# Reading a nanobody interface on a CBS domain protein

The target is a CBS domain-containing protein from Natranaerobiales, and the sequence used here may be just one domain of it. The binder is a 126-residue nanobody.

Target sequence: MFARDIMTKELITVSPETTVDQAAKIMSEKNISGLPVIDEDNRIMGIVTEGDLLGKHKKIDPPGYIEFLGGIIFTESQDEYFEQLQKYVATKVVQLMSTDVVTVTPDTPVEELPTLMDQKEIKRVLVTEKGKLIGIVSRADVIRALS

Starting nanobody: QVQLVESGGGLVQAGDSLRLSCAASGRTFSDANIGWFRQALGKEREFVAVITSSFDATYYTDSVKGRFTISRDNAKNTVYLQMNSLKPEDTAVYYCARTLSTRMPFMLPGVGYDYWGQGTQVTVSS

Predicted complex (target, then binder):
């Protein structure tokens, strides 16, 4: 049993021009935590996750509070507040995405996927052929296949 | 040590083309994201284009899309920026930059780029 046998072929992807709000909406509506970012030629550019959109690695302690989908956070000083606000209101996923994309081939044995996901600390792995995205395998896909 | 050297700048008329080159000493270009940035007089340095290390995917700022093309020649350890249909607004010092980091926005100048060229002047007269 190989990655091609269990992968999701109906791919939900975004372009580098997709806004943070649009990506967050897709993730919520489709109940998924990560979106591949692909160019016009279906080549992988990167991946954006819920964590990327929420800015969870930043510590902000603002004097006021503004709630906005996409993780708007405040600071105590005007300069710090403005800089951090600019980072959280980044309008396009290309500005937030990771370019360290974990991929496998369609011929990758399913038994190898749990170890890879644990070692790379990822919940999804992308299946590529000749640099193009052809599928996605989640932890749930692997569990179903091995049970 | 890695050095990045831009070349190909000059004075041209609006509508002309130029090809910028970014050559690296060393072996680092094939594994790196390579970006072009520009800084016009009195303005902040801004993103122009990038080519990724994974799959050579490209991305461009809106004002140059369709006119500029970034490409990579790993055998020559060189990245090119083909600039067509140049406008006076394209007048700037153009810099190439490299990053191996994958956790930082590669469209922001000075964030995560570990090597920068000295820059090459492009001047487009009307």
């Amino acid at each position: 049993m190989f990655a091609r046998d269990i992968m999701t072929k109906e791919l939900i992807t975004v372009s580098p021009e997709t806004t943070v709000d649009q990506a967050a909406k897709i993730m919520s509506e489709k109940n998924i935590s990560g979106l591949p970012v692909i160019d016009e030629d279906n080549r992988i550019m990167g991946i954006v996750t819920e964590g990327d959109l929420l800015g969870k690695h930043k510590k902000i302690d603002p004097p006021g509070y503004i709630e906005f989908l996409g993780g708007i956070i405040f600071t105590e000083s005007q300069d710090e507040y403005f800089e951090q606000l600019q980072k959280y209101v980044a309008t396009k996923v290309v500005q937030l995405m990771s370019t360290d994309v974990v991929t496998v081939t369609p011929d990758t044995p399913v038994e190898e996927l749990p170890t890879l996901m644990d070692q790379k600390e990822i919940k999804r792995v992308l299946v590529t052929e000749k640099g193009k995205l052809i599928g996605i395998v989640s932890r749930a896909d692997v569990i179903r296949a091995l049970s | 040590q890695v050095q990045l050297v831009e070349s190909g700048g000059g004075l041209v008329q609006a509508g002309d083309s130029l090809r910028l080159s970014c050559a690296a000493s060393g072996r680092t270009f094939s594994d790196a994201n390579i970006g072009w940035f520009r800084q016009a007089l009195g303005k902040e340095r801004e993103f122009v284009a990038v080519i990724t290390s994974s799959f050579d995917a490209t991305y461009y700022t809106d004002s140059v899309k369709g006119r500029f093309t970034i490409s990579r020649d790993n055998a020559k350890n060189t990245v090119y920026l083909q600039m067509n249909s140049l406008k006076p607004e394209d007048t700037a010092v153009y810099y190439c930059a490299r990053t191996l980091s994958t956790r930082m926005p590669f469209m922001l100048p000075g964030v995560g780029y570990d090597y920068w060229g000295q820059g090459t002047q492009v001047t487009v007269s009307s």

The site centres on the target's V94 to V101, running from a helix into a loop, with P16, E17, I44, M45, D52 and T103 around it. The nanobody meets this mix of hydrophobic, polar and acidic residues mainly through its CDR2 and CDR3 loops. Residues are numbered sequentially along each chain, without an antibody numbering scheme.

All structures and effects below are a model's predictions, unverified by experiment. Each design mutates the baseline, the best binder so far, and is compared with it.

## S101->P

Would S101->P strengthen how the binder grips the target?

Result: No, it is predicted to weaken the grip, so the baseline stays.

The binder's S101, in CDR3, only grazes target T99, yet with proline there the model cannot place the binder reliably. Proline restricts the backbone and removes its NH, which may disturb the shape of the loop.

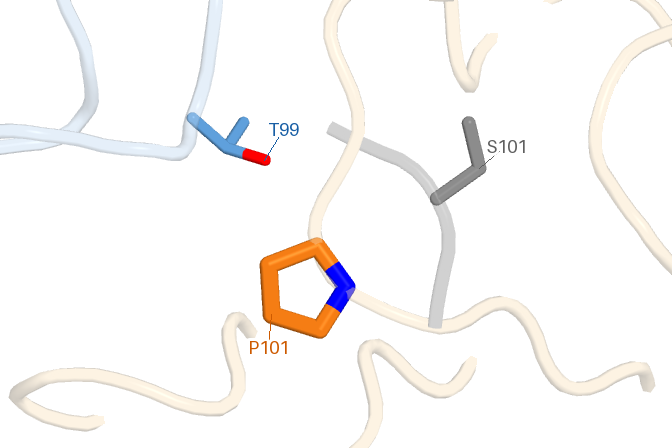
S101->P is overlaid on the baseline pose near target T99, with the old side chain gray, the new one orange and target residues blue. Dashes in these pictures mark polar contacts in a single prediction; the text goes by what most predictions agree on, which may be fewer bonds.

## F55->V, P105->G and G110->A

Would you expect F55->V, P105->G and G110->A together to destabilise the complex?

Result: No, the complex is likely stabilised greatly, and this design becomes the baseline.

In CDR2, F55 lies against target I44, T103 and G131, while the smaller valine keeps only I44. In CDR3, G105 skims target V94 and Q95, where proline skimmed Q95, and position 110 makes no lasting contact either way.

The pose also shifts. Binder T52 and M107 now rest on target T99, and binder Y59 stops packing against target E17. The binder's D62 no longer sits near E17 either, which separates two negative charges. A smaller side chain and a freer loop may allow a better fit, but no single mutation can be credited.

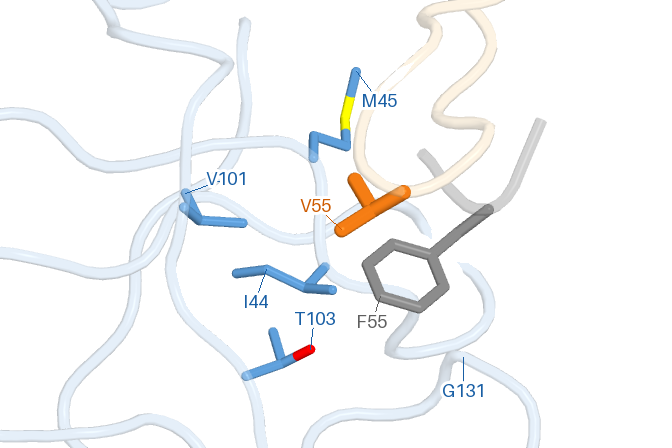
F55->V is shown with target I44, M45, V101, T103 and G131.

## S101->V, T102->V and R103->K

What consequence do S101->V, T102->V and R103->K have for binding?

Result: Predicted binding becomes much weaker, and the baseline is kept.

Beside S101 in CDR3, the binder's T102 hydrogen-bonds through its backbone to target T99 and leans on D100. Binder R103 forms a salt bridge with target D52, hydrogen-bonds to the L96 backbone and lies against S98. The mutant has no dependable pose. Lysine keeps the charge but lacks arginine's broad hydrogen-bonding head, and the valines remove two hydroxyls. Any of these changes could contribute.

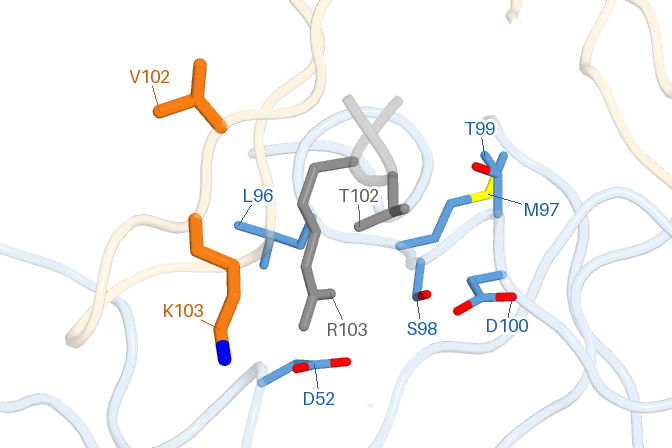
T102->V and R103->K are overlaid on the baseline pose beside target D52 and L96 to D100.

## S54->R, Y59->L and R103->H

Would S54->R, Y59->L and R103->H tighten the binder's hold?

Result: No, the modelled hold is far looser, so none is carried forward.

In CDR2, S54 brushes target T99 to V101. Arginine there gains a salt bridge to target D100, but also approaches the target's positive K120. Binder L59 keeps tyrosine's contact with target V94 while losing P16 and the hydrogen bond to E17. Binder H103 still touches target S98, but offers D52 only a hydrogen bond and loses L96. These losses seem to outweigh both the new salt bridge and a new contact between binder L108 and target Q95.

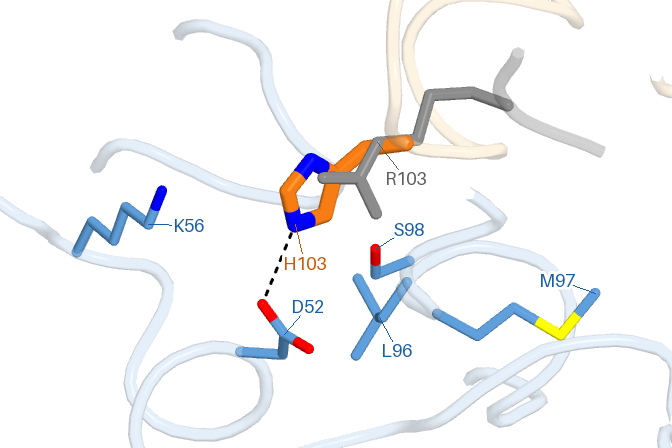
R103->H is shown with target D52, K56, L96, M97 and S98.

## R103->N

Would you expect R103->N to destabilise the complex?

Result: Yes, the complex is likely destabilised, and the baseline stands.

The salt bridge to target D52, the bond to the L96 backbone and the packing on S98 all disappear. Asparagine makes only glancing contacts with target K56, Q95 to M97 and T99. With the mutation made alone, we can infer that polarity is not enough here: arginine's reach and charge probably matter.

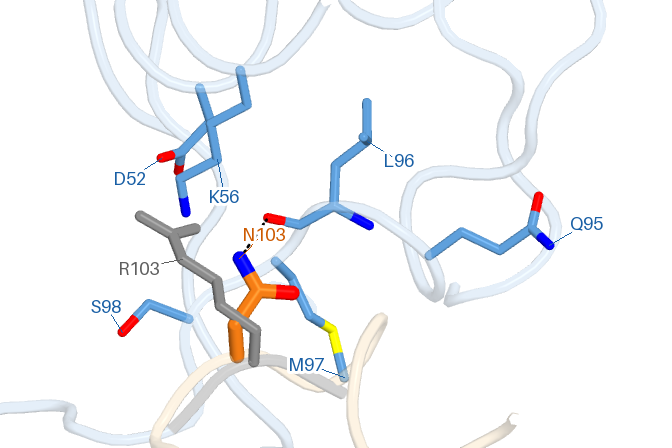
R103->N is shown among target D52, K56 and Q95 to S98.

## M104->A

What does M104->A do to binding?

Result: Binding is expected to become much weaker, so methionine stays.

The binder's M104, in CDR3, nestles against target V94, M97 and T99, and its backbone hydrogen-bonds to that of M97. With alanine, the model finds no convincing pose. Alanine could in principle make the same backbone bond, so the likely loss is the long, flexible side chain covering this largely hydrophobic patch.

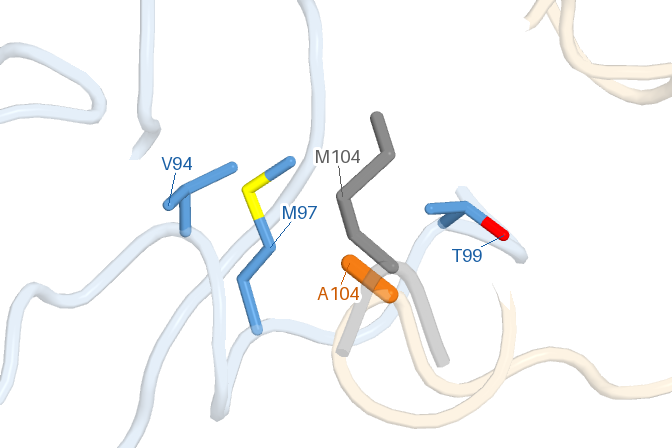
M104->A is shown with target V94, M97 and T99.

## T102->I and R103->L

Would T102->I and R103->L strengthen the binder's grip?

Result: No, the predicted grip is far weaker, and both are dropped.

Two hydrophobic residues replace a pair that bonds to target T99, D52 and L96, and the binder's position becomes uncertain. Leucine cannot form a salt bridge, and isoleucine brings extra hydrocarbon beside the target's acidic D100. Both seem poorly suited to this polar surface, though their effects cannot be separated.

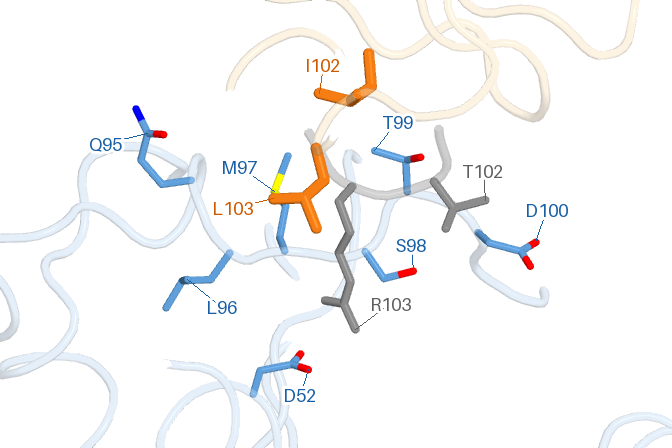
R103->L and T102->I are overlaid on the baseline pose near target D52 and Q95 to D100.

## S54->N and P109->R

Would you expect S54->N and P109->R to make the complex less stable?

Result: No, it is likely more stable, and both enter the baseline.

Where serine only brushed the target loop, binder N54 hydrogen-bonds to the backbone of target V101. Its longer amide side chain plausibly supplies the missing reach. In CDR3, R109 lightly touches target Q95, whereas proline had no steady partner, and neighbouring L108 settles onto target V94. Either mutation, or both, could account for the gain.

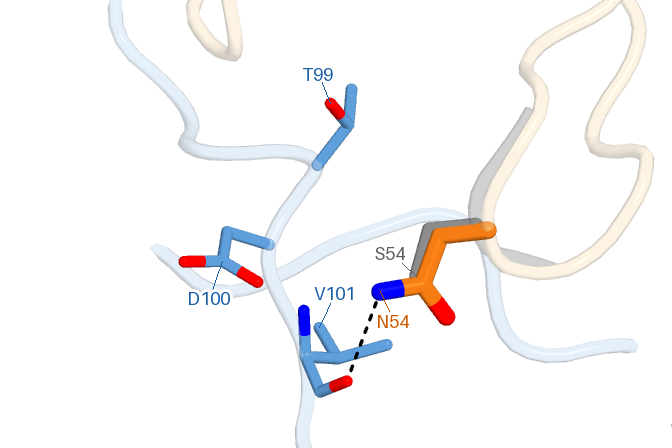
S54->N is shown with target T99, D100 and V101.

## V55->F, A57->L and M104->Y

What consequence do V55->F, A57->L and M104->Y have for binding?

Result: Computed binding becomes much weaker, leaving the baseline unchanged.

All three side chains grow. In CDR2, F55 keeps valine's contact with target V101 but loses I44, while L57 trades alanine's contact with target M45 for I44 and T99. Binder Y104 retains methionine's contacts, adds target M45 and S98, and hydrogen-bonds to the M45 backbone. Meanwhile, binder T102 stops packing on target D100, and binder L108 leaves target V94. The combined bulk may gain local contacts at the expense of overall fit.

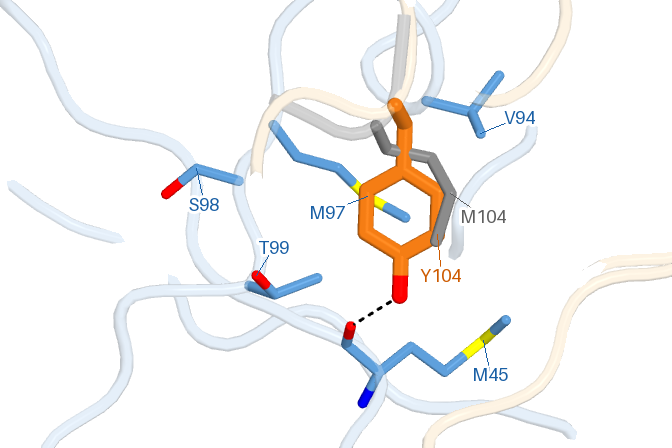
M104->Y is shown with target M45, V94 and M97 to T99.

## Y59->G

Would Y59->G give the binder a firmer grip?

Result: No, the grip is predicted to weaken sharply, so tyrosine remains.

The binder's Y59 spans target P16, M45 and V94 and hydrogen-bonds to E17. Glycine removes both ring and hydroxyl, and no reliable pose emerges. Tyrosine probably suits this spot because it serves a hydrophobic surface and an acidic neighbour at once.

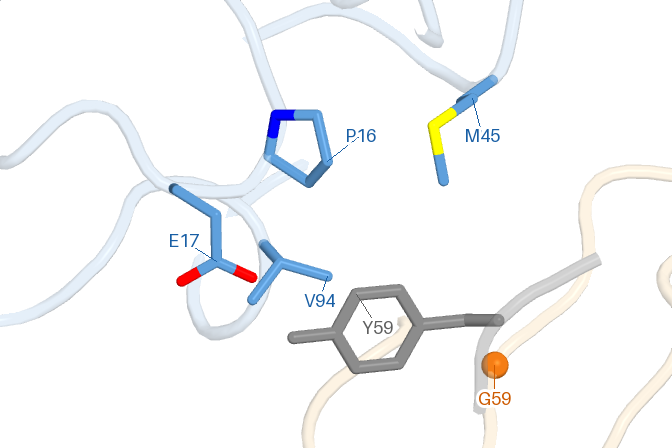
Y59->G is shown with target P16, E17, M45 and V94.

## F106->E

Would you expect F106->E to destabilise the complex?

Result: No, the complex is likely stabilised, and this becomes the baseline.

In the starting design, this CDR3 phenylalanine lies against target V94, M97 and T99. In the baseline it is mutated from, however, it has no persistent target contact, and neither does glutamate. The contacts do not explain the gain. A charged residue may simply suit a position facing water.

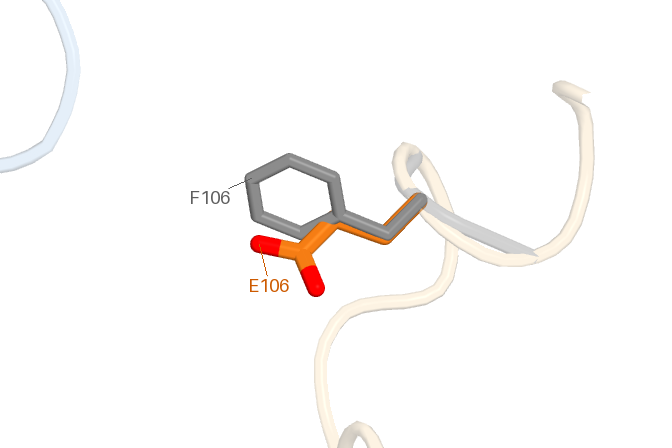
F106->E is shown, with no target residue close enough to draw.

## V55->I and L108->T

How do V55->I and L108->T affect binding?

Result: Predicted binding becomes weaker, and neither is kept.

Binder I55 adds target M45 to valine's contacts with I44 and V101. Binder T108, shorter and more polar than leucine, gives up target V94 and only grazes Q95. The binder's Y59 also loses target P16 and its hydrogen bond to E17. These losses may outweigh the extra packing, though either mutation could be responsible.

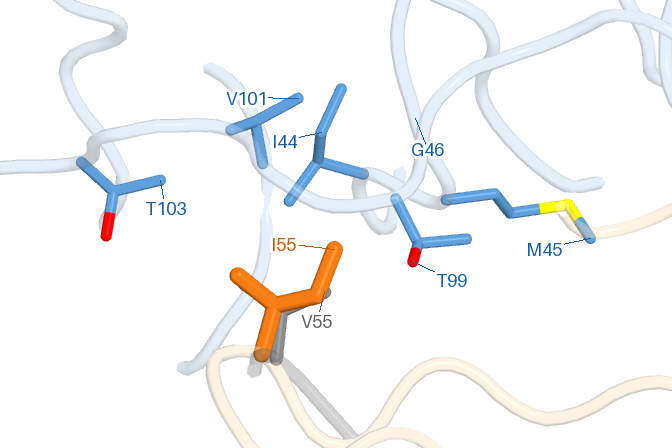
V55->I is shown with target I44 to G46, T99, V101 and T103.

## G105->R

Would G105->R strengthen the binder's hold on the target?

Result: No, the expected hold is far weaker, so glycine stays.

Binder G105 skims target V94 and Q95, and arginine merely skims Q95 and L96. Elsewhere, binder Y59 loses target M45 and binder L108 loses target V94. The loop may need glycine's small size or backbone freedom here to seat the residues around it.

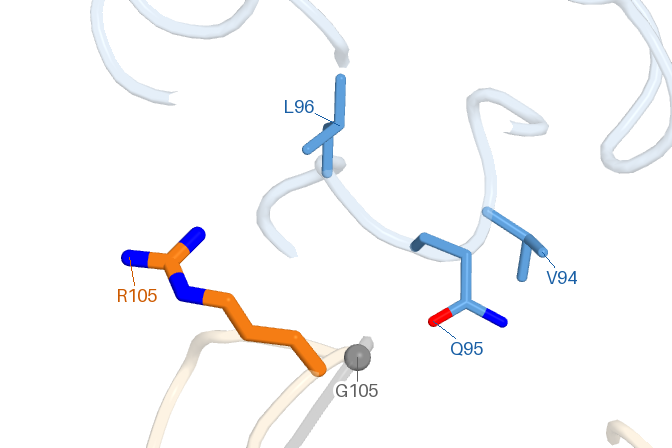
G105->R is shown with target V94, Q95 and L96.

## N54->Y and T102->N

Would you expect N54->Y and T102->N to destabilise the complex?

Result: Yes, stability likely falls, and the baseline is retained.

In this baseline, binder N54 hydrogen-bonds to the backbones of both target T99 and V101. Tyrosine exchanges those bonds for packing against D100. Binder N102 preserves threonine's contacts and adds a hydrogen bond to target D100. That points to position 54 as the likelier cost, although neither mutation is tested alone.

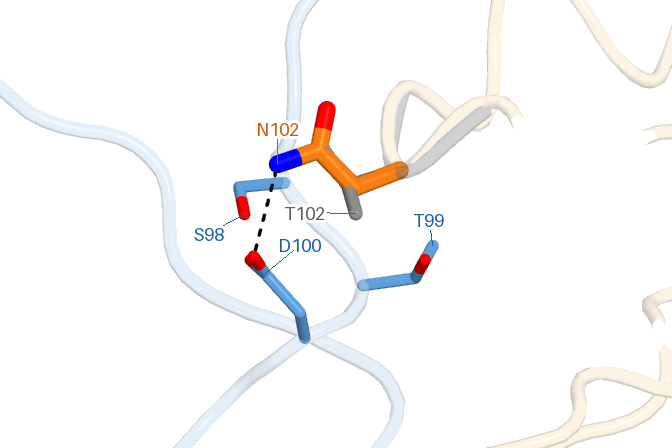
T102->N is shown with target S98, T99 and D100.

## L108->E

What consequence does L108->E have for binding?

Result: Modelled binding becomes much weaker, so leucine is kept.

Glutamate swaps leucine's packing on target V94 for a hydrogen bond to Q95. Binder R103 gains contact with target M97, and binder G105 forms a backbone bond with target Q95. However, binder Y59 loses target P16, M45 and the bond to E17. As in the design with threonine here, losing the hydrophobic contact accompanies disruption at Y59, suggesting that leucine helps hold both loops in place.

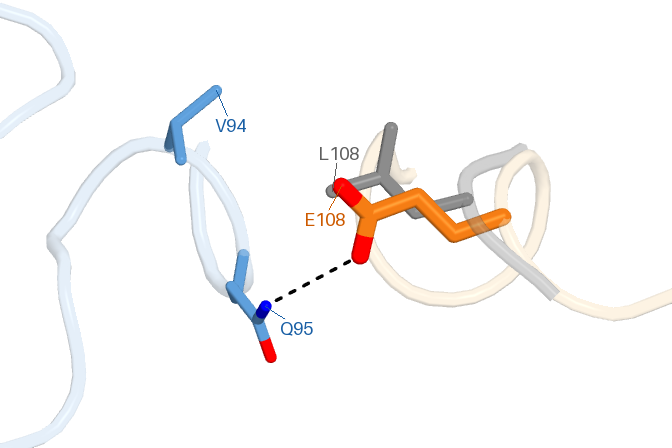
L108->E is shown with target V94 and Q95.

## The best design

The best design carries S54->N, F55->V, P105->G, F106->E, P109->R and G110->A. It is predicted to bind far better than the starting nanobody, and the model is confident in its interface.

Final nanobody: QVQLVESGGGLVQAGDSLRLSCAASGRTFSDANIGWFRQALGKEREFVAVITSNVDATYYTDSVKGRFTISRDNAKNTVYLQMNSLKPEDTAVYYCARTLSTRMGEMLRAVGYDYWGQGTQVTVSS

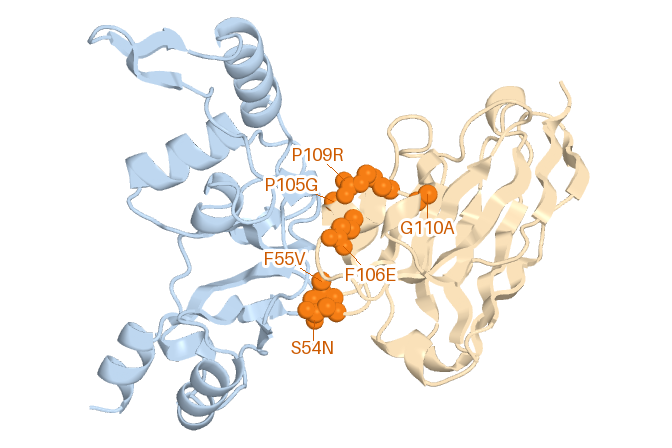
The final complex shows the target in pale blue and the binder in pale orange, with side chains that differ from the start as orange spheres.

## What this target wants from a binder

The predictions favor a CDR3 that follows the target's backbone, with binder T102 bonding to target T99 and binder M104 to target M97. Position 103 is best served by a long, positive arginine reaching target D52. Position 104 favors methionine's flexible hydrophobic chain over target V94, M97 and T99. Binder M107 and L108 extend that cover on T99 and V94, respectively.

In CDR2, the predictions favor tyrosine at 59, spanning target P16, M45 and V94 while bonding to E17. The best design also has an amide at 54 for the target's loop backbone and compact residues at 52, 55 and 57 against target T99, I44 and M45, though none of these is tested alone.

The model disfavors proline at 101, arginine in place of glycine at 105, glutamate at 108, and cutting back the side chains at 59, 103 or 104. It does favor glutamate at 106, away from the target. Avoid judging a mutation by its new contacts alone, since a local gain often comes with losses elsewhere in the predicted interface.